The target is a winged helix-turn-helix transcriptional regulator from a Methanomassiliicoccales archaeon.

Target sequence: MRGVERNRIAVFLIDPVVLYILAATSKRCLTVSEIAPVVNLPAATCYKLIYQMDKLGLVAFCGNGRNNGRGKAAAYTSVLKEMHLEMKNSVIVLRVTWKNGTSDEFRKDLVPQTAEKVTYGTMGVMPSEADAASE

Starting nanobody, numbered sequentially along the chain: QVQLQESGGGLVQSGGSLRLSCAASRNISSLFAVGWYRQAPGNQRELVASILDDDTTYYVDSVKGRFTISRDIAENTVYLQMNSLNPEDTAVYYCKGEEILDDEKYEYWGKGTQVTVSS

Predicted structure:
């Protein structure tokens, strides 16, 4: 999951719905049908989101849930132990601790630096602009 | 209720290429995920690659850069292009489709196709 998957993981970890799922499954092993109403999602949406979270390693299979068909009621639990989100100016820093004891840090500058503008001071006169939009 | 039929397996020398096909009996756009799994003797069946209905893909680390999953909705088929094969890729490869109907997830499996990579 290294490389390109790190960007996907960071994007998921700042999604409020994903965080809600991680919270709901932090100490419980739940099927998708049990998660969906807790996070107020349609079942199909929840299945697809859990599928993606599982492939990204954010939740883990922890057994089969209710008896509505063997192997069709897979249950999942969060692999996240602790998360810290910090925003300082334009930079987001996300620090995560996983239940296996390892940690990761994700960092993104949301706003590229702009060139400094030069001000003309208090002269009061500036060059006029011509509107040449029409041909 | 979806039938999946794999094809394209066979014997290939190390370093060679194969393309697996998984033909579906119904429109594959109704499957939210289609995946290729493999099972070598004495091992558990494990994911190789999957593709979602929005064409998002996932790969196990051991095949990244060598294998490519794709789909053709018009031909109702999912492909696994396998390049730079080595003997550790030897396994039966299965196609799995996943569908949501009436808030229930259904899984469909093909019968598998053998891939054998000789040294």

All structures are computed rather than measured, and every statement about binding is a prediction drawn from their interfaces.

Trial 1 combines T57N in CDR2 with I100L in CDR3. The binder's Thr57 hydrogen-bonds through its backbone to target Arg8, and Ile100 packs against target Ala44 and Tyr47. The modelled interface deteriorates, so the starting design remains the running best. Asn57 and Leu100 keep the same partners, and the contacts do not explain the decline. Both replacements remove a β-branched side chain, which may matter for local shape.

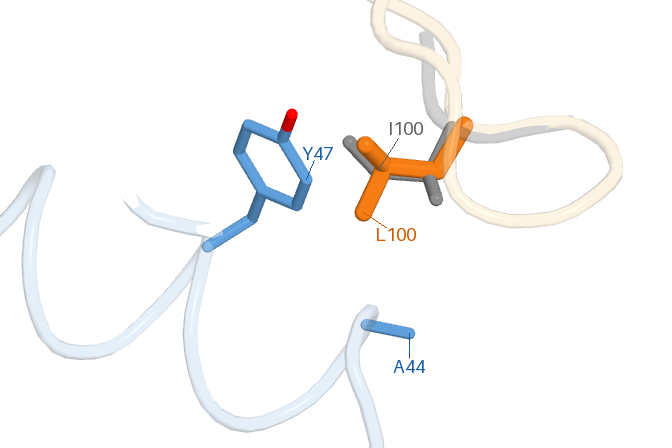
I100L beside target Ala44 and Tyr47, with the old side chain in gray, the new one in orange and target residues in blue. Each close-up shows one of several predicted models, with close polar atoms joined by dashes; the description keeps to bonds found in a majority of the models.

Trial 2 makes the single replacement Y58W in CDR2. Tyr58 lies against the target's helical residues Tyr51, Gln52, Lys55 and Leu56, and also hydrogen-bonds to Gln52. The change is predicted to be severely damaging. No reliable binding pose emerges, possibly because the larger indole cannot fit against this helix face.

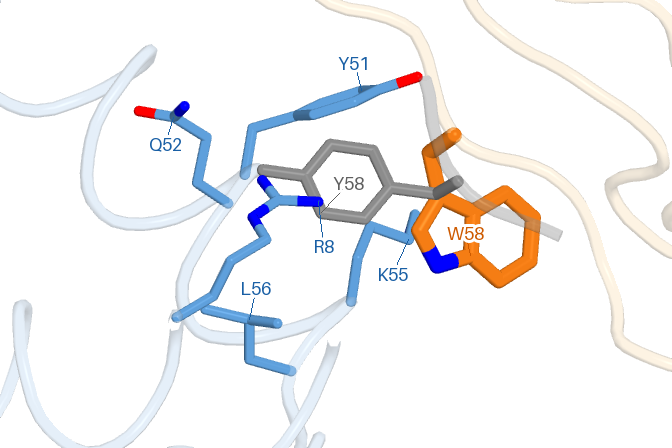
Y58W with target Tyr51, Gln52, Lys55 and Leu56.

In trial 3, S50D and L52N alter two more CDR2 positions. Ser50 hydrogen-bonds to target Tyr51, while Leu52 packs on target Tyr51 and Gln52. The modelled interface deteriorates sharply, and the binder cannot be placed with confidence. Burying a carboxylate beside the ring or losing leucine's nonpolar surface could each be responsible.

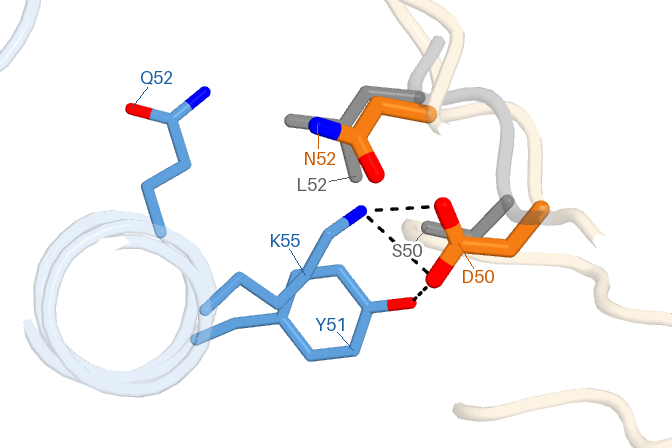
L52N and S50D with target Tyr51, Gln52 and Lys55.

Trial 4 pairs Y59F with I100V. Tyr59 in CDR2 has no consistent target contact, whereas Ile100 rests on target Ala44 and Tyr47. The modelled interface improves, and both replacements enter the running best. Val100 keeps those partners with one carbon fewer, and Phe59 still makes no lasting contact. A closer fit of valine or an indirect effect of removing the hydroxyl is plausible, but the two cannot be separated.

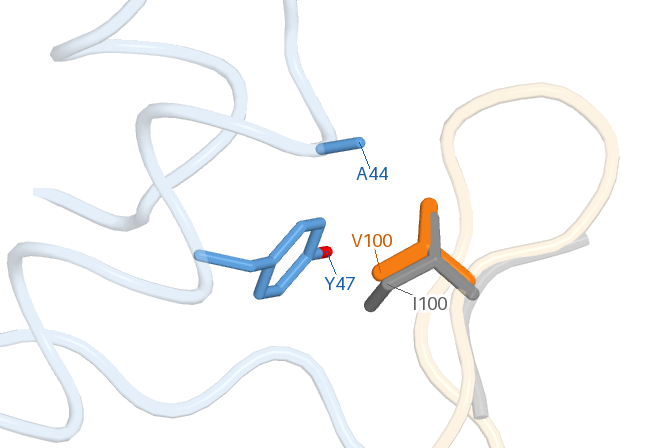
I100V with target Ala44 and Tyr47.

Trial 5 introduces T57Y and E98W. Thr57 provides the backbone hydrogen bond to target Arg8, and Glu98 in CDR3 packs on target Tyr51. The pair is predicted to be highly damaging. The model finds no dependable pose, suggesting that at least one position lacks room for a large aromatic ring.

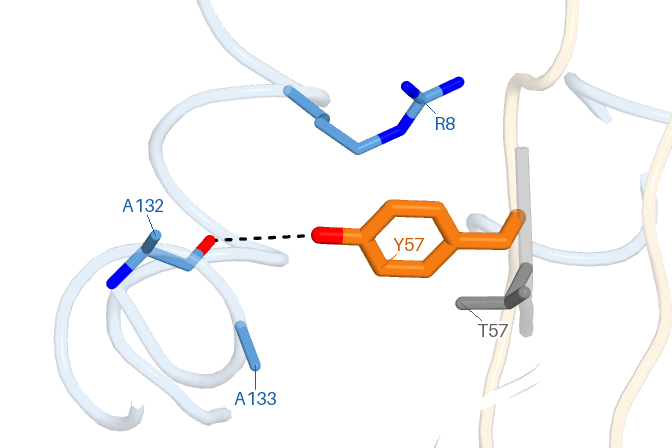
T57Y with target Arg8, Ala132 and Ala133.

Trial 6 tests A33S with Y58N. Ala33 in CDR1 touches target Tyr51, and in the running best Tyr58 hydrogen-bonds to target Gln52 while packing on it, Lys55 and Leu56. A large deterioration of the modelled interface follows, leaving the binding mode unresolved. Both replacements put small polar groups at packing positions, which probably sacrifices nonpolar contact with the helix.

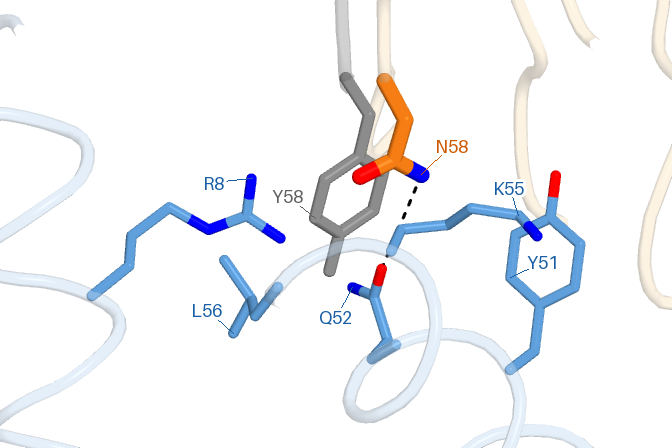
Y58N with target Tyr51, Gln52, Lys55 and Leu56.

The replacements in trial 7 are D54H and Y58R, both in CDR2. Asp54 forms a salt bridge with target Lys48, and Tyr58 covers target Gln52, Lys55 and Leu56. Together they are predicted to be very damaging, and no credible complex forms. Removing an acid and adding a base probably suits this lysine-bearing helix poorly.

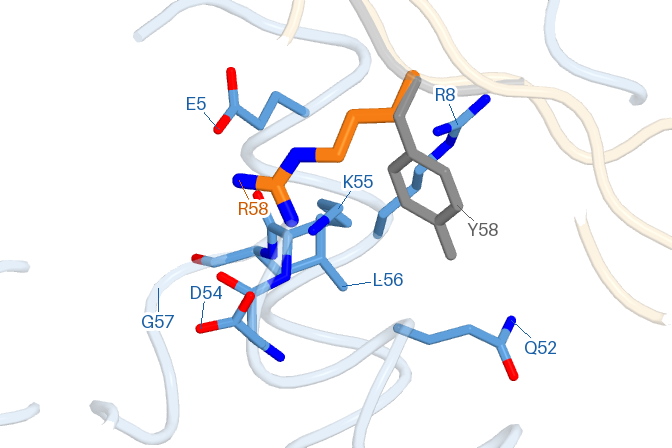
Y58R laid onto the earlier design's pose, with target Arg8, Gln52, Lys55 and Leu56.

Trial 8 changes CDR3 with V100A and K105L. Both original residues pack on target Tyr47, and Val100 also reaches target Ala44. The modelled interface deteriorates markedly. Leu105 stays on Tyr47, but Ala100 has no stable contact, and the binder's Leu52 loses its packing on target Lys48. Alanine appears too short to reach the helix, although the lost charge at 105 may contribute.

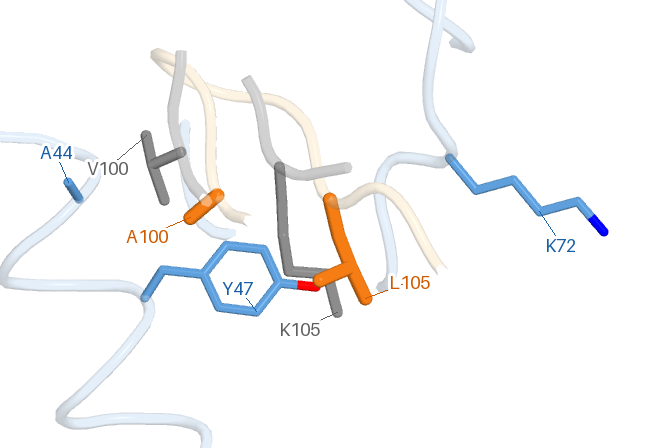
K105L and V100A with target Ala44, Tyr47 and Lys72.

Trial 9 combines A33V and L52Y. Ala33 sits against target Tyr51, and Leu52 now contacts target Lys48, Tyr51 and Gln52. The predicted damage is severe, with no trustworthy pose. Enlarging two side chains that meet the same target ring may overcrowd it.

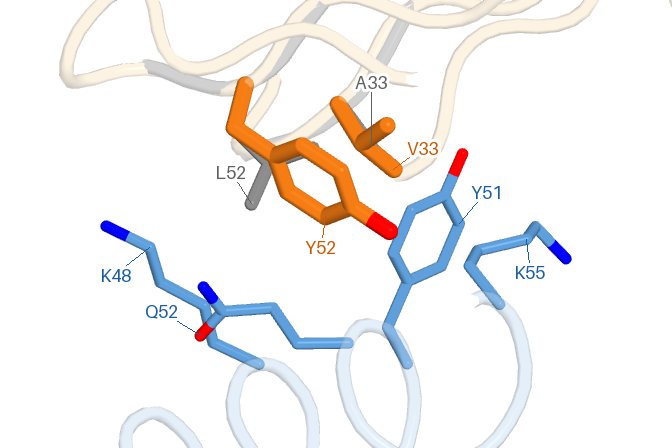
L52Y and A33V laid onto the earlier design's pose, with target Lys48, Tyr51, Gln52 and Lys55.

Trial 10 applies V100I and K105R to the residues that share target Tyr47, with Val100 also touching target Ala44. The modelled interface deteriorates. Ile100 and Arg105 retain these partners, and a like-charge approach between binder Asp61 and target Glu5 disappears, so the contacts offer no explanation. The result agrees with trial 4 in suggesting valine at 100, but Arg105 could equally be the cause.

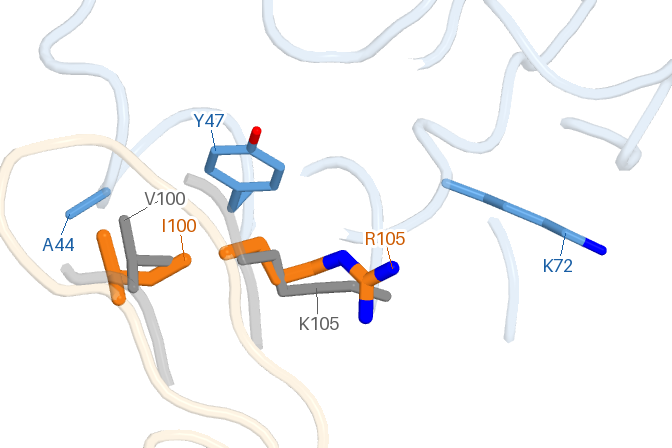
V100I and K105R with target Ala44, Tyr47 and Lys72.

Trial 11 makes E104Y alone, at a CDR3 position where glutamate only grazes target Tyr47. The replacement is predicted to be tolerated, leaving the interface about as good as before, and it is not carried forward. Tyr104 packs on the target loop residues Asn67, Asn68 and Arg70. The added surface may be offset by losing a negative charge near this basic loop.

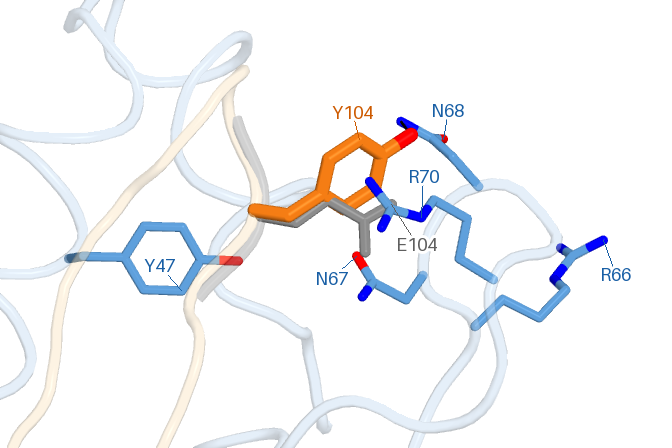
E104Y with target Tyr47, Asn67, Asn68 and Arg70.

Trial 12 joins S50D to Y58K. Ser50 hydrogen-bonds to target Tyr51, and Tyr58 hydrogen-bonds to target Gln52 and packs along the same helix. The modelled interface deteriorates drastically, and the binder's position becomes uncertain. Asp50 would bring a charge against Tyr51, as in trial 3, and Lys58 would approach target Lys55. Either could be unfavorable.

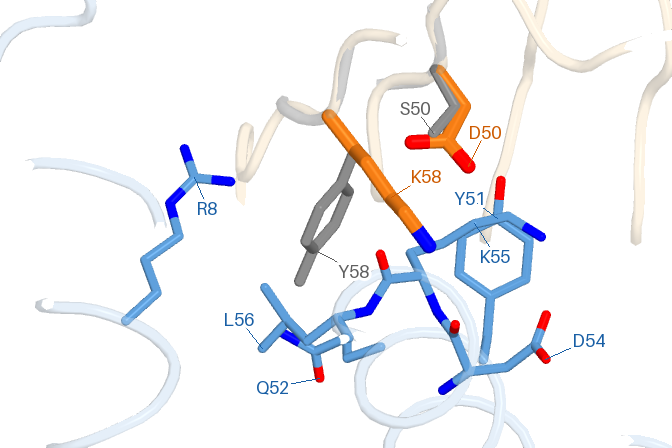
Y58K and S50D laid onto the earlier design's pose, with target Tyr51, Gln52, Lys55 and Leu56.

Trial 13 makes Y58L alone, again replacing the tyrosine that hydrogen-bonds to target Gln52 and packs on it, Lys55 and Leu56. The replacement is predicted to be advantageous and joins the running best. The pose shifts, and Leu58 packs on target Glu5, Tyr51, Gln52 and Lys55 without the hydrogen bond. In the binder's framework, Tyr37 gains a hydrogen bond to target Lys55 and Glu46 a salt bridge with target Arg2, although Arg38 also nears that positive charge. The binder's CDR3 loses packing from Val100 to target Ala44, Asp103 to target Ala43 and Lys105 to target Tyr47.

A compact nonpolar side chain at 58 probably lets the binder settle differently against the helix. This reading also fits the results with bulkier tryptophan and with polar asparagine, arginine and lysine, though those three each came with a second replacement.

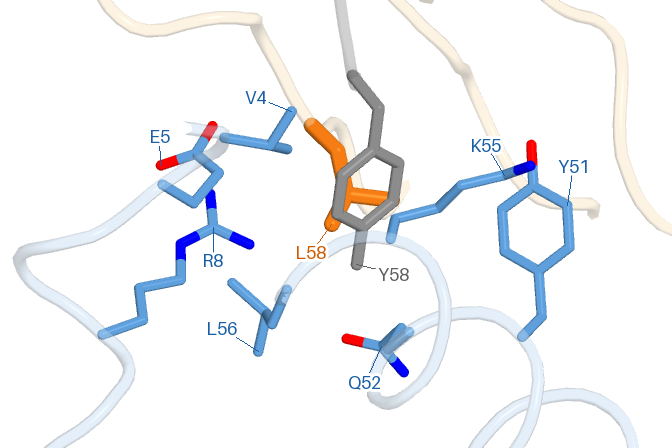
Y58L with target Glu5, Tyr51, Gln52, Lys55 and Leu56.

Trial 14 combines L101I and E104Y in CDR3. Leu101 has no persistent target contact, and Glu104 only brushes target Tyr47, Arg70, Gly71 and Lys72. The modelled interface improves, and the running best takes both replacements. Ile101 makes no steady contact either, while Tyr104 packs on target Asn67, Asn68, Lys72 and Ala73. The binder's Asp103 gains hydrogen bonds to target Thr31 and the backbone of target Ser33, and framework residues Arg38, Glu46 and Val60 lose their interactions with target Arg2. Because E104Y was neutral in trial 11, the gain may depend on the shifted pose, on Ile101 shaping CDR3, or on both.

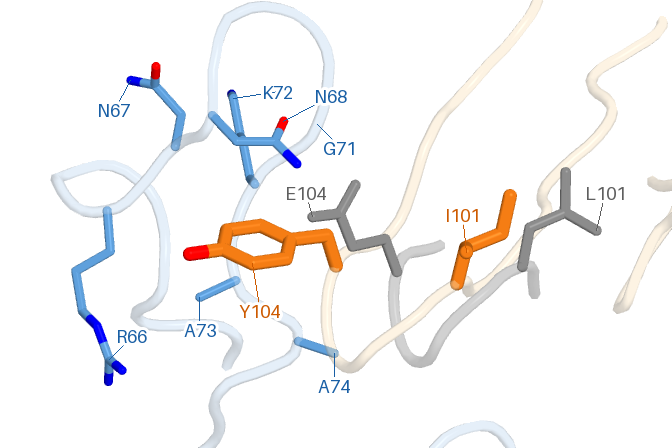
E104Y and L101I with target Asn67, Asn68, Lys72 and Ala73.

Trial 15 tests F59L with Y104M. Phe59 now hydrogen-bonds through its backbone to target Glu5, and Tyr104 lies on target Asn67, Asn68, Lys72 and Ala73. These replacements are predicted to be strongly damaging. Leu59 has no regular contact, and Met104 packs on target Arg66, Gly71, Lys72 and Ala73, leaving the two asparagines. Binder Leu47 and Val60 lose target Val4, and Leu58 loses target Glu5. New packing of binder Asp61 on target Glu5 and Lys105 on target Ala74 does not compensate. The Phe59 ring may hold the backbone in place for the target's N-terminal segment, but its effect is not isolated.

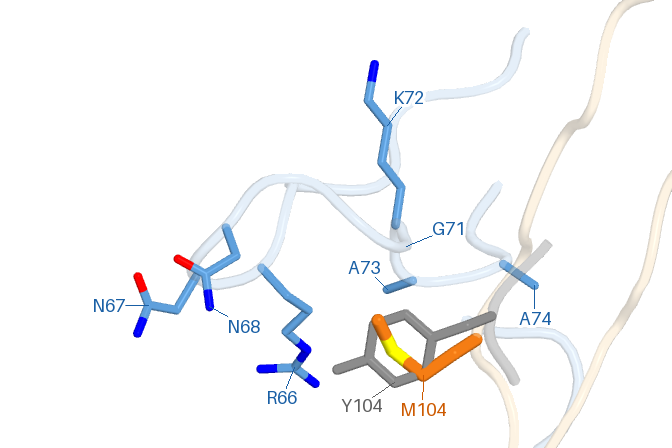
Y104M with target Arg66, Asn67, Asn68, Gly71, Lys72 and Ala73.

Trial 16 places F59I and Y104E at the same positions, where Phe59 bonds to target Glu5 and Tyr104 covers the target loop from Asn67 to Ala73. The modelled interface deteriorates greatly. Glu104 forms a salt bridge with target Arg66 and packs on Lys72, but Ile59 only skims target Glu5, which binder Asp61 now approaches with a like charge. Binder Leu47 loses target Val4, and Leu58 loses target Glu5 and Tyr51. The repeated loosening near the target's N-terminus suggests that aliphatic residues substitute poorly for Phe59, although both trials also remove Tyr104.

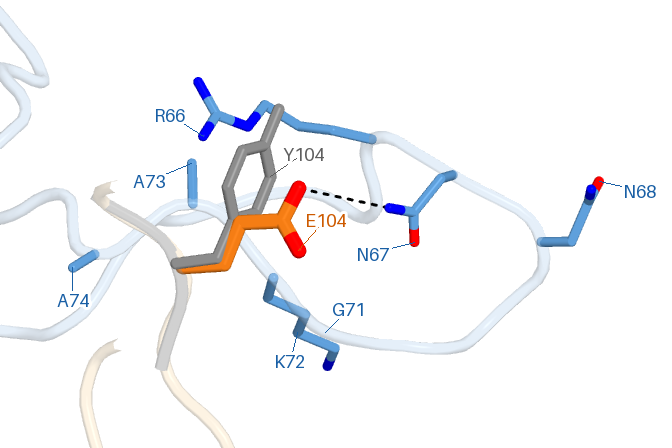
Y104E with target Arg66, Asn67, Asn68 and Lys72.

The best design overall comes from trial 14 and carries Y58L, Y59F, I100V, L101I and E104Y. Its modelled interface is confidently placed and greatly improved over the starting design.

Final sequence: QVQLQESGGGLVQSGGSLRLSCAASRNISSLFAVGWYRQAPGNQRELVASILDDDTTLFVDSVKGRFTISRDIAENTVYLQMNSLNPEDTAVYYCKGEEVIDDYKYEYWGKGTQVTVSS

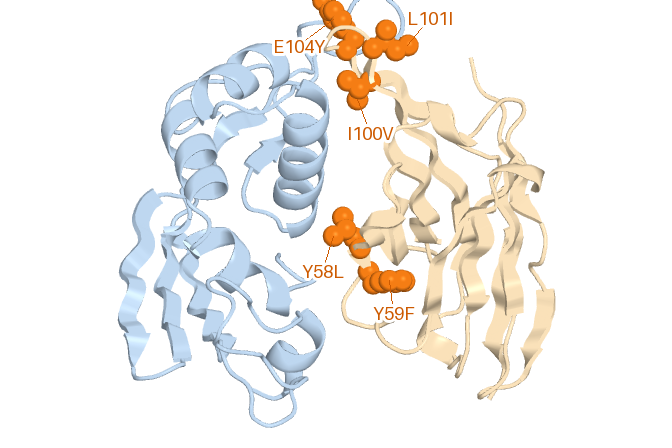
The whole final complex, with the target in pale blue, the binder in pale orange and the side chains that differ from the start as orange spheres.

The predictions favor a binder that fits closely around the target helix bearing Tyr47, Lys48, Tyr51, Gln52 and Lys55. Binder Phe32, Ala33 and Leu52 supply nonpolar packing on Tyr51, Ser50 supplies a small hydrogen-bonding group, and Asp53 pairs with target Lys48. Position 58 favors leucine, the only replacement to improve the modelled interface on its own. At 100, valine against target Tyr47 appears the best size, though it was always changed with a partner.

Two flanking regions complete the predicted site. The target's Gly3 to Arg8 segment takes backbone hydrogen bonds from binder Thr57, Phe59 and Asp61, with an aromatic residue apparently preferred at 59. The target's Asn67 to Ala73 loop accommodates Tyr104, retained together with Ile101, while binder Asp103 hydrogen-bonds to target Thr31 and Ser33.

The predictions disfavor tryptophan at 58. With less certainty, since the replacements were paired, they also disfavor polar or basic residues at 58, aspartate at 50, loss of the acid at 54, extra bulk around target Tyr51, alanine at 100 and removal of the rings at 59 and 104.